# Antibody Fv variants against a YdhG-like domain-containing protein

Target, a YdhG-like domain-containing protein (residues unprefixed): MKQLDDFYLKQEEPVKGVFLALKDIILKQDHNITHVLKYGMPFFCYKGKMFCYLWIHKKLKQPYIGIVEGKHFDEPFLIQEARSRMKIMMLNAGKDLPLEQIESILQKALNLYRSGIIKV

Starting Fv (heavy chain H:, light chain L:, each numbered sequentially): VH: EVQLVQSGAEVKKPGESLKISCKGSGYDFTGYWIGWVRQMPGKGLEWMGDIYPDNSFITYSEKFKVQVTISADKSISTAYLQWSSLKASDTAMYYCARLEANPDLDMNIPYEYWGQGTLVTVSS VL: DIVMTQTPLSLSVTPGQPASISCRSSQSLLDDSGDNLLHWYLQKPGQSPQLLIYKASNRASGVPDRFSGSGSGTDFTLKISRVEAEDVGVYYCSQTYERPITFGQGTKVEIK

Backbone model:
Amino acid sequence: MKQLDDFYLKQEEPVKGVFLALKDIILKQDHNITHVLKYGMPFFCYKGKMFCYLWIHKKLKQPYIGIVEGKHFDEPFLIQEARSRMKIMMLNAGKDLPLEQIESILQKALNLYRSGIIKV
Amino acid sequence: EVQLVQSGAEVKKPGESLKISCKGSGYDFTGYWIGWVRQMPGKGLEWMGDIYPDNSFITYSEKFKVQVTISADKSISTAYLQWSSLKASDTAMYYCARLEANPDLDMNIPYEYWGQGTLVTVSS
Amino acid sequence: DIVMTQTPLSLSVTPGQPASISCRSSQSLLDDSGDNLLHWYLQKPGQSPQLLIYKASNRASGVPDRFSGSGSGTDFTLKISRVEAEDVGVYYCSQTYERPITFGQGTKVEIK
Repeated sequence: MKQLDDFYLKQEEPVKGVFLALKDIILKQDHNITHVLKYGMPFFCYKGKMFCYLWIHKKLKQPYIGIVEGKHFDEPFLIQEARSRMKIMMLNAGKDLPLEQIESILQKALNLYRSGIIKV
Repeated sequence: EVQLVQSGAEVKKPGESLKISCKGSGYDFTGYWIGWVRQMPGKGLEWMGDIYPDNSFITYSEKFKVQVTISADKSISTAYLQWSSLKASDTAMYYCARLEANPDLDMNIPYEYWGQGTLVTVSS
Repeated sequence: DIVMTQTPLSLSVTPGQPASISCRSSQSLLDDSGDNLLHWYLQKPGQSPQLLIYKASNRASGVPDRFSGSGSGTDFTLKISRVEAEDVGVYYCSQTYERPITFGQGTKVEIK
């Protein structure tokens, strides 16, 4: 979608590079993942169901991955703040991505959908 | 209190440029979308587009994409709607409105706060 | 784009009588969380639009309980249990399921 491409093009470095890398990482986790705009934000869906998204933290001004069904996970790096359902994983655009941690949480989140705990 | 205050009414001629404003106060301006809605005389509401001021990400309605420019200056909590060359058919009321970008749906109340409107009259 | 269709486009109502406005969307507005992303606005003469109902059935702050919303998926209804003189204006439904955000054509409500 052209508007989704515009989201990535409008980002400034180093956040732009982080978001582009995360897009590729997330899409590689499962062939059933699609990438769409939802709420004006870049969401990833598993078989049409939202499972994660990318955004910038209002106060910290750093990129994060939002896990839509985040309340199913108690990992200390997942932050809830005022959210009721979702949790976020903060990233630091000035450092290397914690790839193993990112892929681990993405696979755990996808497994909720694969197993039918979250119905697609 | 959340407020959106728009610039005053404008009377213009075809071909002139125009930039109208929407100033937000009482909240963190950068954390919310500002949308623009057109209402032609005697007609309904038309969404033109919106902007997320933190990163200047803009979404346009295809109808308006080449007709207007949406922008924001977050240092003064102000969003803008701009024409490079007005037409008589641009005569309308223009509203700004605020939308939260929080994807947790309990907080996603669309366009609860509206500006007072800016009447733009374009006549030869 | 999601097309929003309102019926009727005009209502003339005797004071104290009920009114009902229908809104139909060209696709389901039910999101993954079970919320219907359909909202109702009233534009009183000479005023900005004001939010009445959000997510199909929730009254916005300060909206009288004579206003109620219902429906799911593609079919939605706004009801006014007893129309008062201050309810005169144009009612719009709108969806925020996807961009572009779209509005119904409007329903003009007037007192006869």

All structures and binding changes here are computed predictions, not laboratory observations.

## 1. Mutation at L:33

Changing S to L at position L:33, in CDR-L1, gives a candidate predicted to bind far better than the start. The serine hydrogen-bonds to the target's R85, whereas the leucine lies against M50, R85 and M86, and L:D31 gains packing with Y39. Two methionines and an arginine's aliphatic stem probably suit a hydrophobic side chain more than a small polar one. This candidate becomes the parent, the design that receives the next mutation.

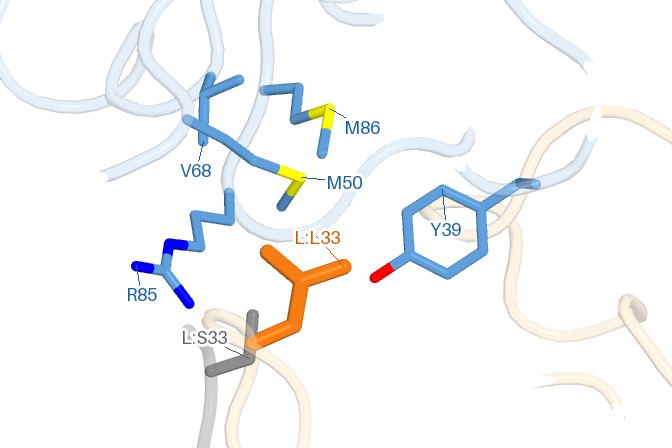
S to L at L:33, with the old side chain gray, the new one orange, and target residues including M50, R85 and M86 blue. The close-ups each come from a single predicted structure, whose polar contacts are dashed; the text counts only contacts that most of the models share.

## 2. Mutation at H:52

With Y to F at position H:52, in CDR-H2, predicted binding is worse. Both rings rest against the target's W55, but only tyrosine also hydrogen-bonds to it, so the missing hydroxyl is the likely cost. The parent keeps its tyrosine.

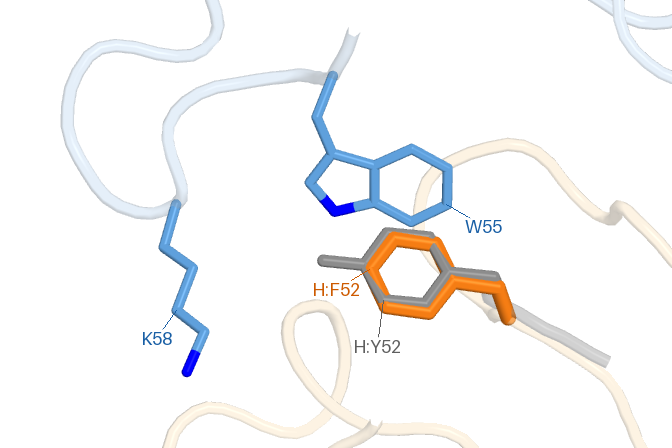
Y to F at H:52, beside target W55 and K58.

## 3. Mutations at H:31, H:102 and L:31

This candidate combines G to D at H:31, N to S at H:102 and D to L at L:31, and is far inferior by the score. In the parent, H:G31 grazes K58, H:N102 hydrogen-bonds to Y64, and L:D31 has both packing and a hydrogen bond with Y39. Leucine cannot make that bond, and serine may be too short to reach Y64. The new complex cannot be modelled reliably, however, so no single mutation can be blamed. The parent stays.

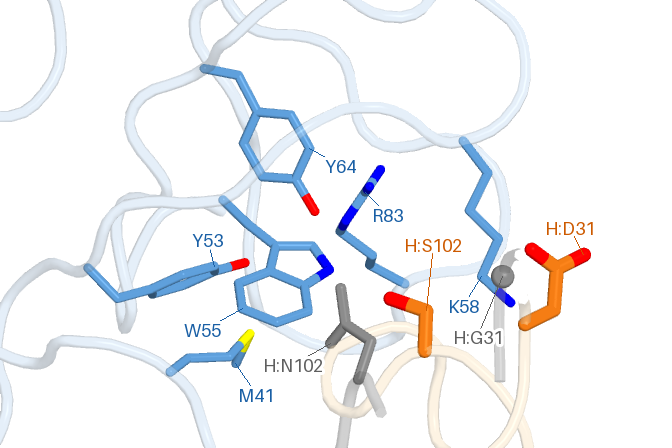
N to S at H:102 and G to D at H:31, with target M41, K58 and Y64.

## 4. Mutations at H:31, H:56 and H:104

Together, G to Q at H:31, S to E at H:56 and D to Y at H:104 make predicted binding much worse, and none is kept. The parent's H:G31 and H:S56 only brush K58 and K10, respectively, while H:D104 sits against R83 and M86. A bulky, neutral ring may fit poorly beside that arginine, though the candidate's placement is too uncertain to tell.

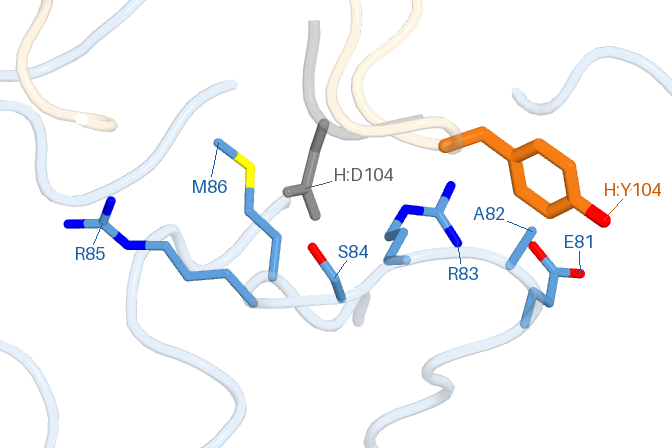
D to Y at H:104, laid onto the parent's pose beside target residues E81 to M86.

## 5. Mutation at H:101

The candidate with A to D at position H:101, in CDR-H3, is predicted to bind better. Alanine hardly reaches Y39 and M41, whereas aspartate packs against Y39. Nearby, H:N102 gains packing with M41, H:P103 with M86 and H:D104 with Y53. The larger side chain may help seat the loop, and nothing in the contacts points to a role for its charge. This is the new parent.

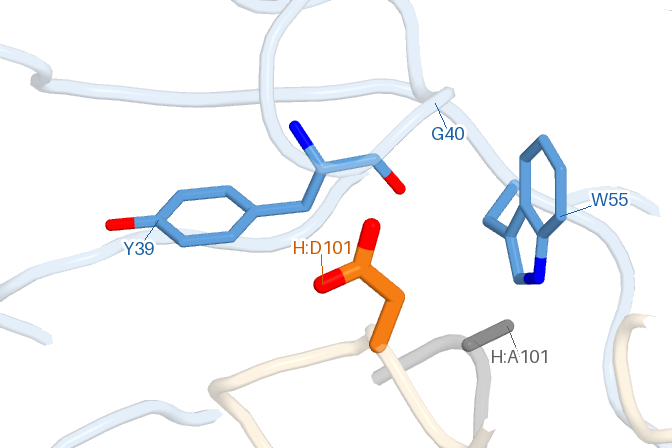
A to D at H:101, near target Y39, G40 and W55.

## 6. Mutation at H:102

N to L at position H:102 is far inferior by the score. This CDR-H3 asparagine packs against M41, but leucine, although hydrophobic, makes only glancing contact. H:W33 gains packing with W55, while H:D101 loses it with Y39, H:P103 with M86 and H:D104 with Y53. Asparagine seems to support the shape of the whole loop, and it is retained.

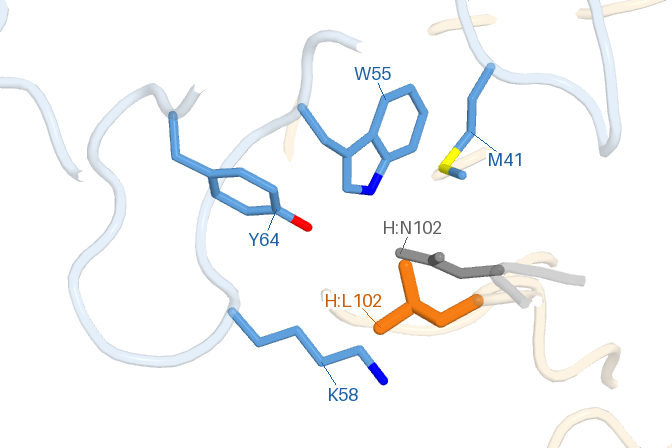
N to L at H:102, among target M41, W55, K58 and Y64.

## 7. Mutations at H:54, H:57 and L:32

A candidate carrying D to Q at H:54, F to W at H:57 and D to W at L:32 is predicted to bind far worse. In the parent, H:D54 forms a salt bridge with K61, H:F57 covers D6, F7 and L37, and L:D32 lies against K49 and M50, hydrogen-bonding to the M50 backbone. Removing two acids near lysines could hurt, as could the added bulk, but there is no dependable structure to settle it. The parent is unchanged.

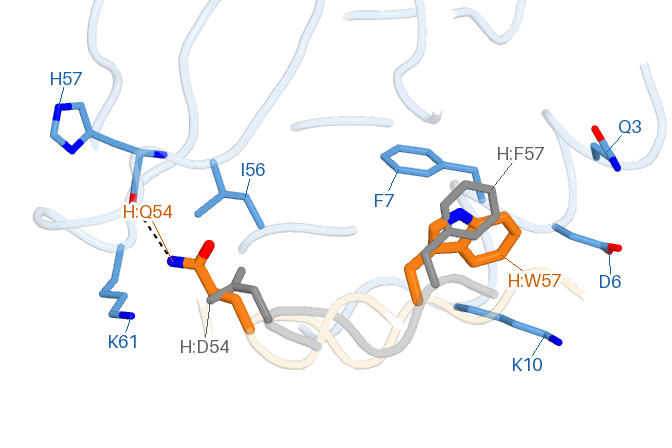
F to W at H:57 and D to Q at H:54, with target D6, F7 and K61.

## 8. Mutations at H:101, H:104 and H:106

D to G at H:101, D to A at H:104 and D to W at H:106 leave the candidate greatly inferior by the score. Besides the contact of H:D101 with Y39, the parent has a polar network here. H:D104 hydrogen-bonds to Y53 and Y64 and pairs with the charge of R83, while H:D106 hydrogen-bonds to S84. Losing this network is a plausible cause, although the new binding geometry is unresolved. The candidate is set aside.

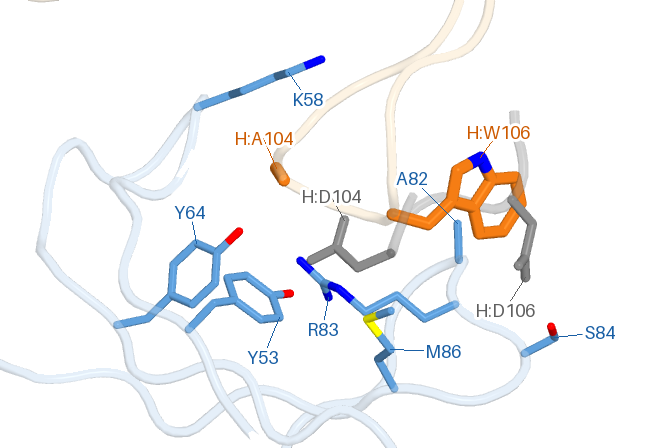
D to A at H:104 and D to W at H:106, laid onto the parent's pose near target Y53, Y64, R83 and S84.

## 9. Mutations at H:101, H:106 and L:37

With D to N at H:101, D to T at H:106 and L to I at L:37, the Fv is predicted to bind better. H:N101 and L:I37 pack against Y39 as their predecessors do, while H:106 trades its hydrogen bonds with S84 for one to the A82 backbone. Elsewhere, H:W33 gains packing with W55, and L:Y97 gains packing with K38 and a backbone-to-backbone hydrogen bond with Y39.

These gains may outweigh two losses, the contact of H:P103 with M86 and the bond from H:D104 to Y64. The mutations' effects cannot be separated, and all three pass into the new parent.

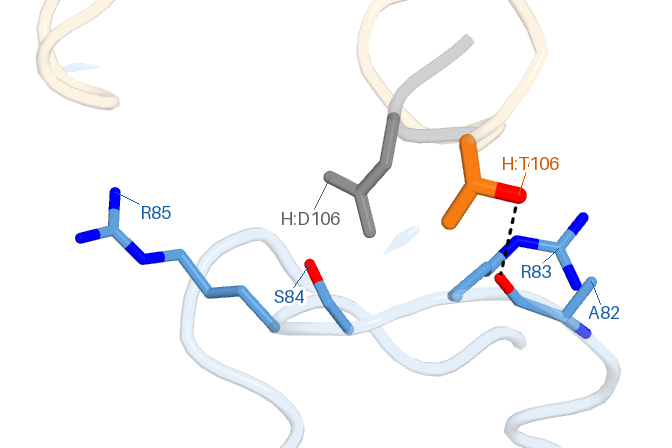
D to T at H:106, beside target residues A82 to R85.

## 10. Mutations at H:57, H:102 and L:31

Combining F to R at H:57, N to Q at H:102 and D to Y at L:31 gives much worse predicted binding, so the parent stands. No trustworthy complex emerges, which leaves only inference from the old contacts. Arginine would bring a charge to the hydrophobic F7 and L37. Glutamine may overshoot the asparagine's fit with M41 and Y64, and tyrosine may crowd Y39, the aspartate's hydrogen-bond partner.

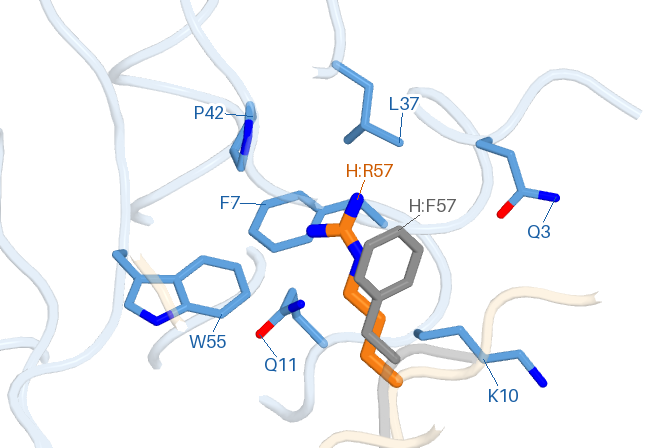
F to R at H:57, laid onto the parent's pose near target F7, K10 and L37.

## 11. Mutation at H:52

By the score, Y to V at position H:52 is far inferior, and it is not kept. Valine still touches W55 but cannot hydrogen-bond to it. H:N101 gains a bond to the Y39 backbone, yet H:F57 loses L37, and H:N102 and H:D104 lose their bonds to Y64 and Y53, respectively. Alongside the milder phenylalanine result on an earlier parent, this suggests that both ring and hydroxyl matter.

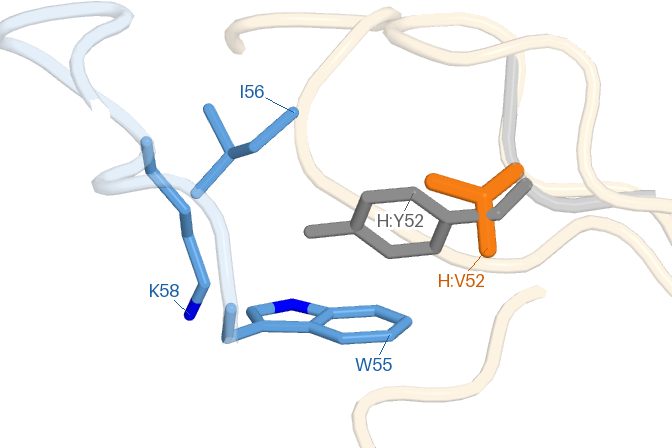
Y to V at H:52, with target W55, I56 and K58.

## 12. Mutations at H:56, H:105 and H:106

This candidate has S to E at H:56, L to I at H:105 and T to S at H:106, and is predicted to bind worse. Glutamate, like serine, only skims K10, forming no salt bridge. H:105 loses its faint contacts with K58 and R83, H:106 its bond to the A82 backbone, and H:D104 its packing with Y53. Even conservative changes may loosen this part of CDR-H3. The parent remains.

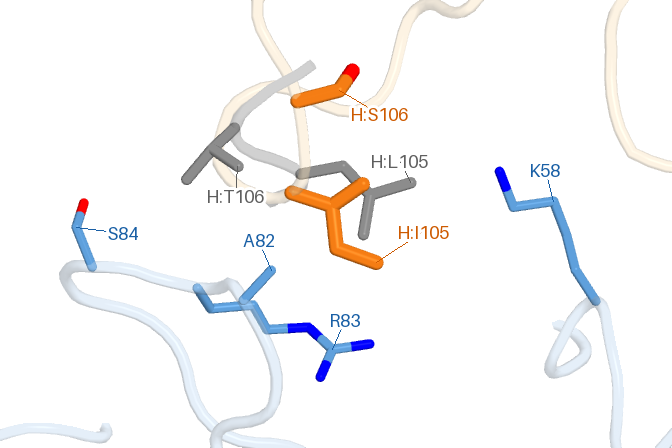
T to S at H:106 and L to I at H:105, near target K58, A82 and R83.

## 13. Mutations at H:33, H:103 and L:97

W to F at H:33, P to I at H:103 and Y to L at L:97 are jointly inferior by the score. H:F33 keeps G40 and W55, and H:I103 adds F43 and M86 to the proline's contact with Y39. L:L97 holds on to Y39 but loses the tyrosine's packing and hydrogen bond with K38. K58 also loses its bonds to H:G31 and H:E100, and H:N101 its packing with Y39. The added hydrophobic contact apparently fails to repay these mostly polar losses, and the parent is kept.

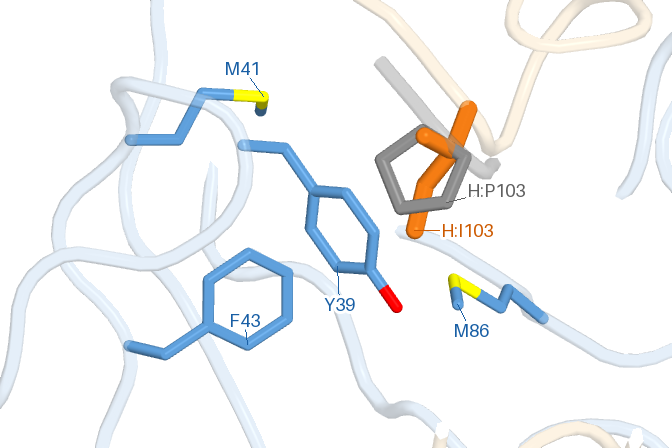
P to I at H:103, among target Y39, M41, F43 and M86.

## 14. Mutations at H:105, L:31 and L:32

After L to F at H:105, D to G at L:31 and D to P at L:32, the candidate is predicted to bind far worse and is dropped. The parent's H:L105 is peripheral, but L:D31 hydrogen-bonds to Y39 and L:D32 engages K49, M50 and R85. Glycine and proline could remove these contacts and reshape CDR-L1, though the modelled complex is too uncertain to confirm it.

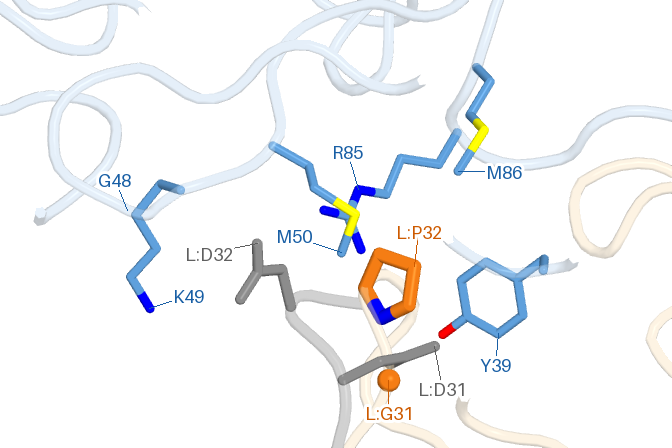
D to P at L:32 and D to G at L:31, with target Y39, K49, M50 and R85.

## What the target wants from a binder

Candidate 9 is the best overall, predicted to bind far better than the start: VH: EVQLVQSGAEVKKPGESLKISCKGSGYDFTGYWIGWVRQMPGKGLEWMGDIYPDNSFITYSEKFKVQVTISADKSISTAYLQWSSLKASDTAMYYCARLENNPDLTMNIPYEYWGQGTLVTVSS VL: DIVMTQTPLSLSVTPGQPASISCRSSQSLLDDLGDNILHWYLQKPGQSPQLLIYKASNRASGVPDRFSGSGSGTDFTLKISRVEAEDVGVYYCSQTYERPITFGQGTKVEIK

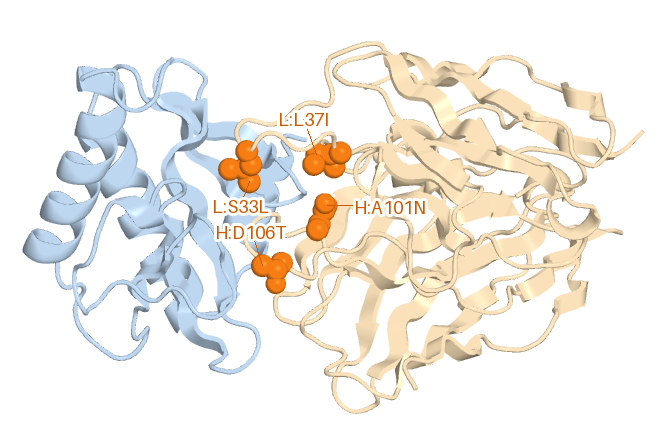
The final complex, with the target pale blue, the binder pale orange, and side chains that differ from the start as orange spheres.

In the light chain, the predictions favor a hydrophobic leucine at L:33 against M50, R85 and M86. They also favor a design that surrounds Y39, here with L:D31, L:I37 and L:Y97, joined by H:P103 and a side chain larger than alanine, D or N, at H:101.

In the heavy chain, single mutations support tyrosine at H:52 for W55 and asparagine at H:102 for M41 and Y64. Less directly, combined mutations support acids at H:54 and H:104 facing K61 and R83, phenylalanine at H:57 on F7 and L37, and threonine at H:106 by the A82 backbone.

The predictions argue against removing the H:52 hydroxyl or ring, placing leucine at H:102, or exchanging several hydrogen-bonding side chains for ones that cannot make similar bonds.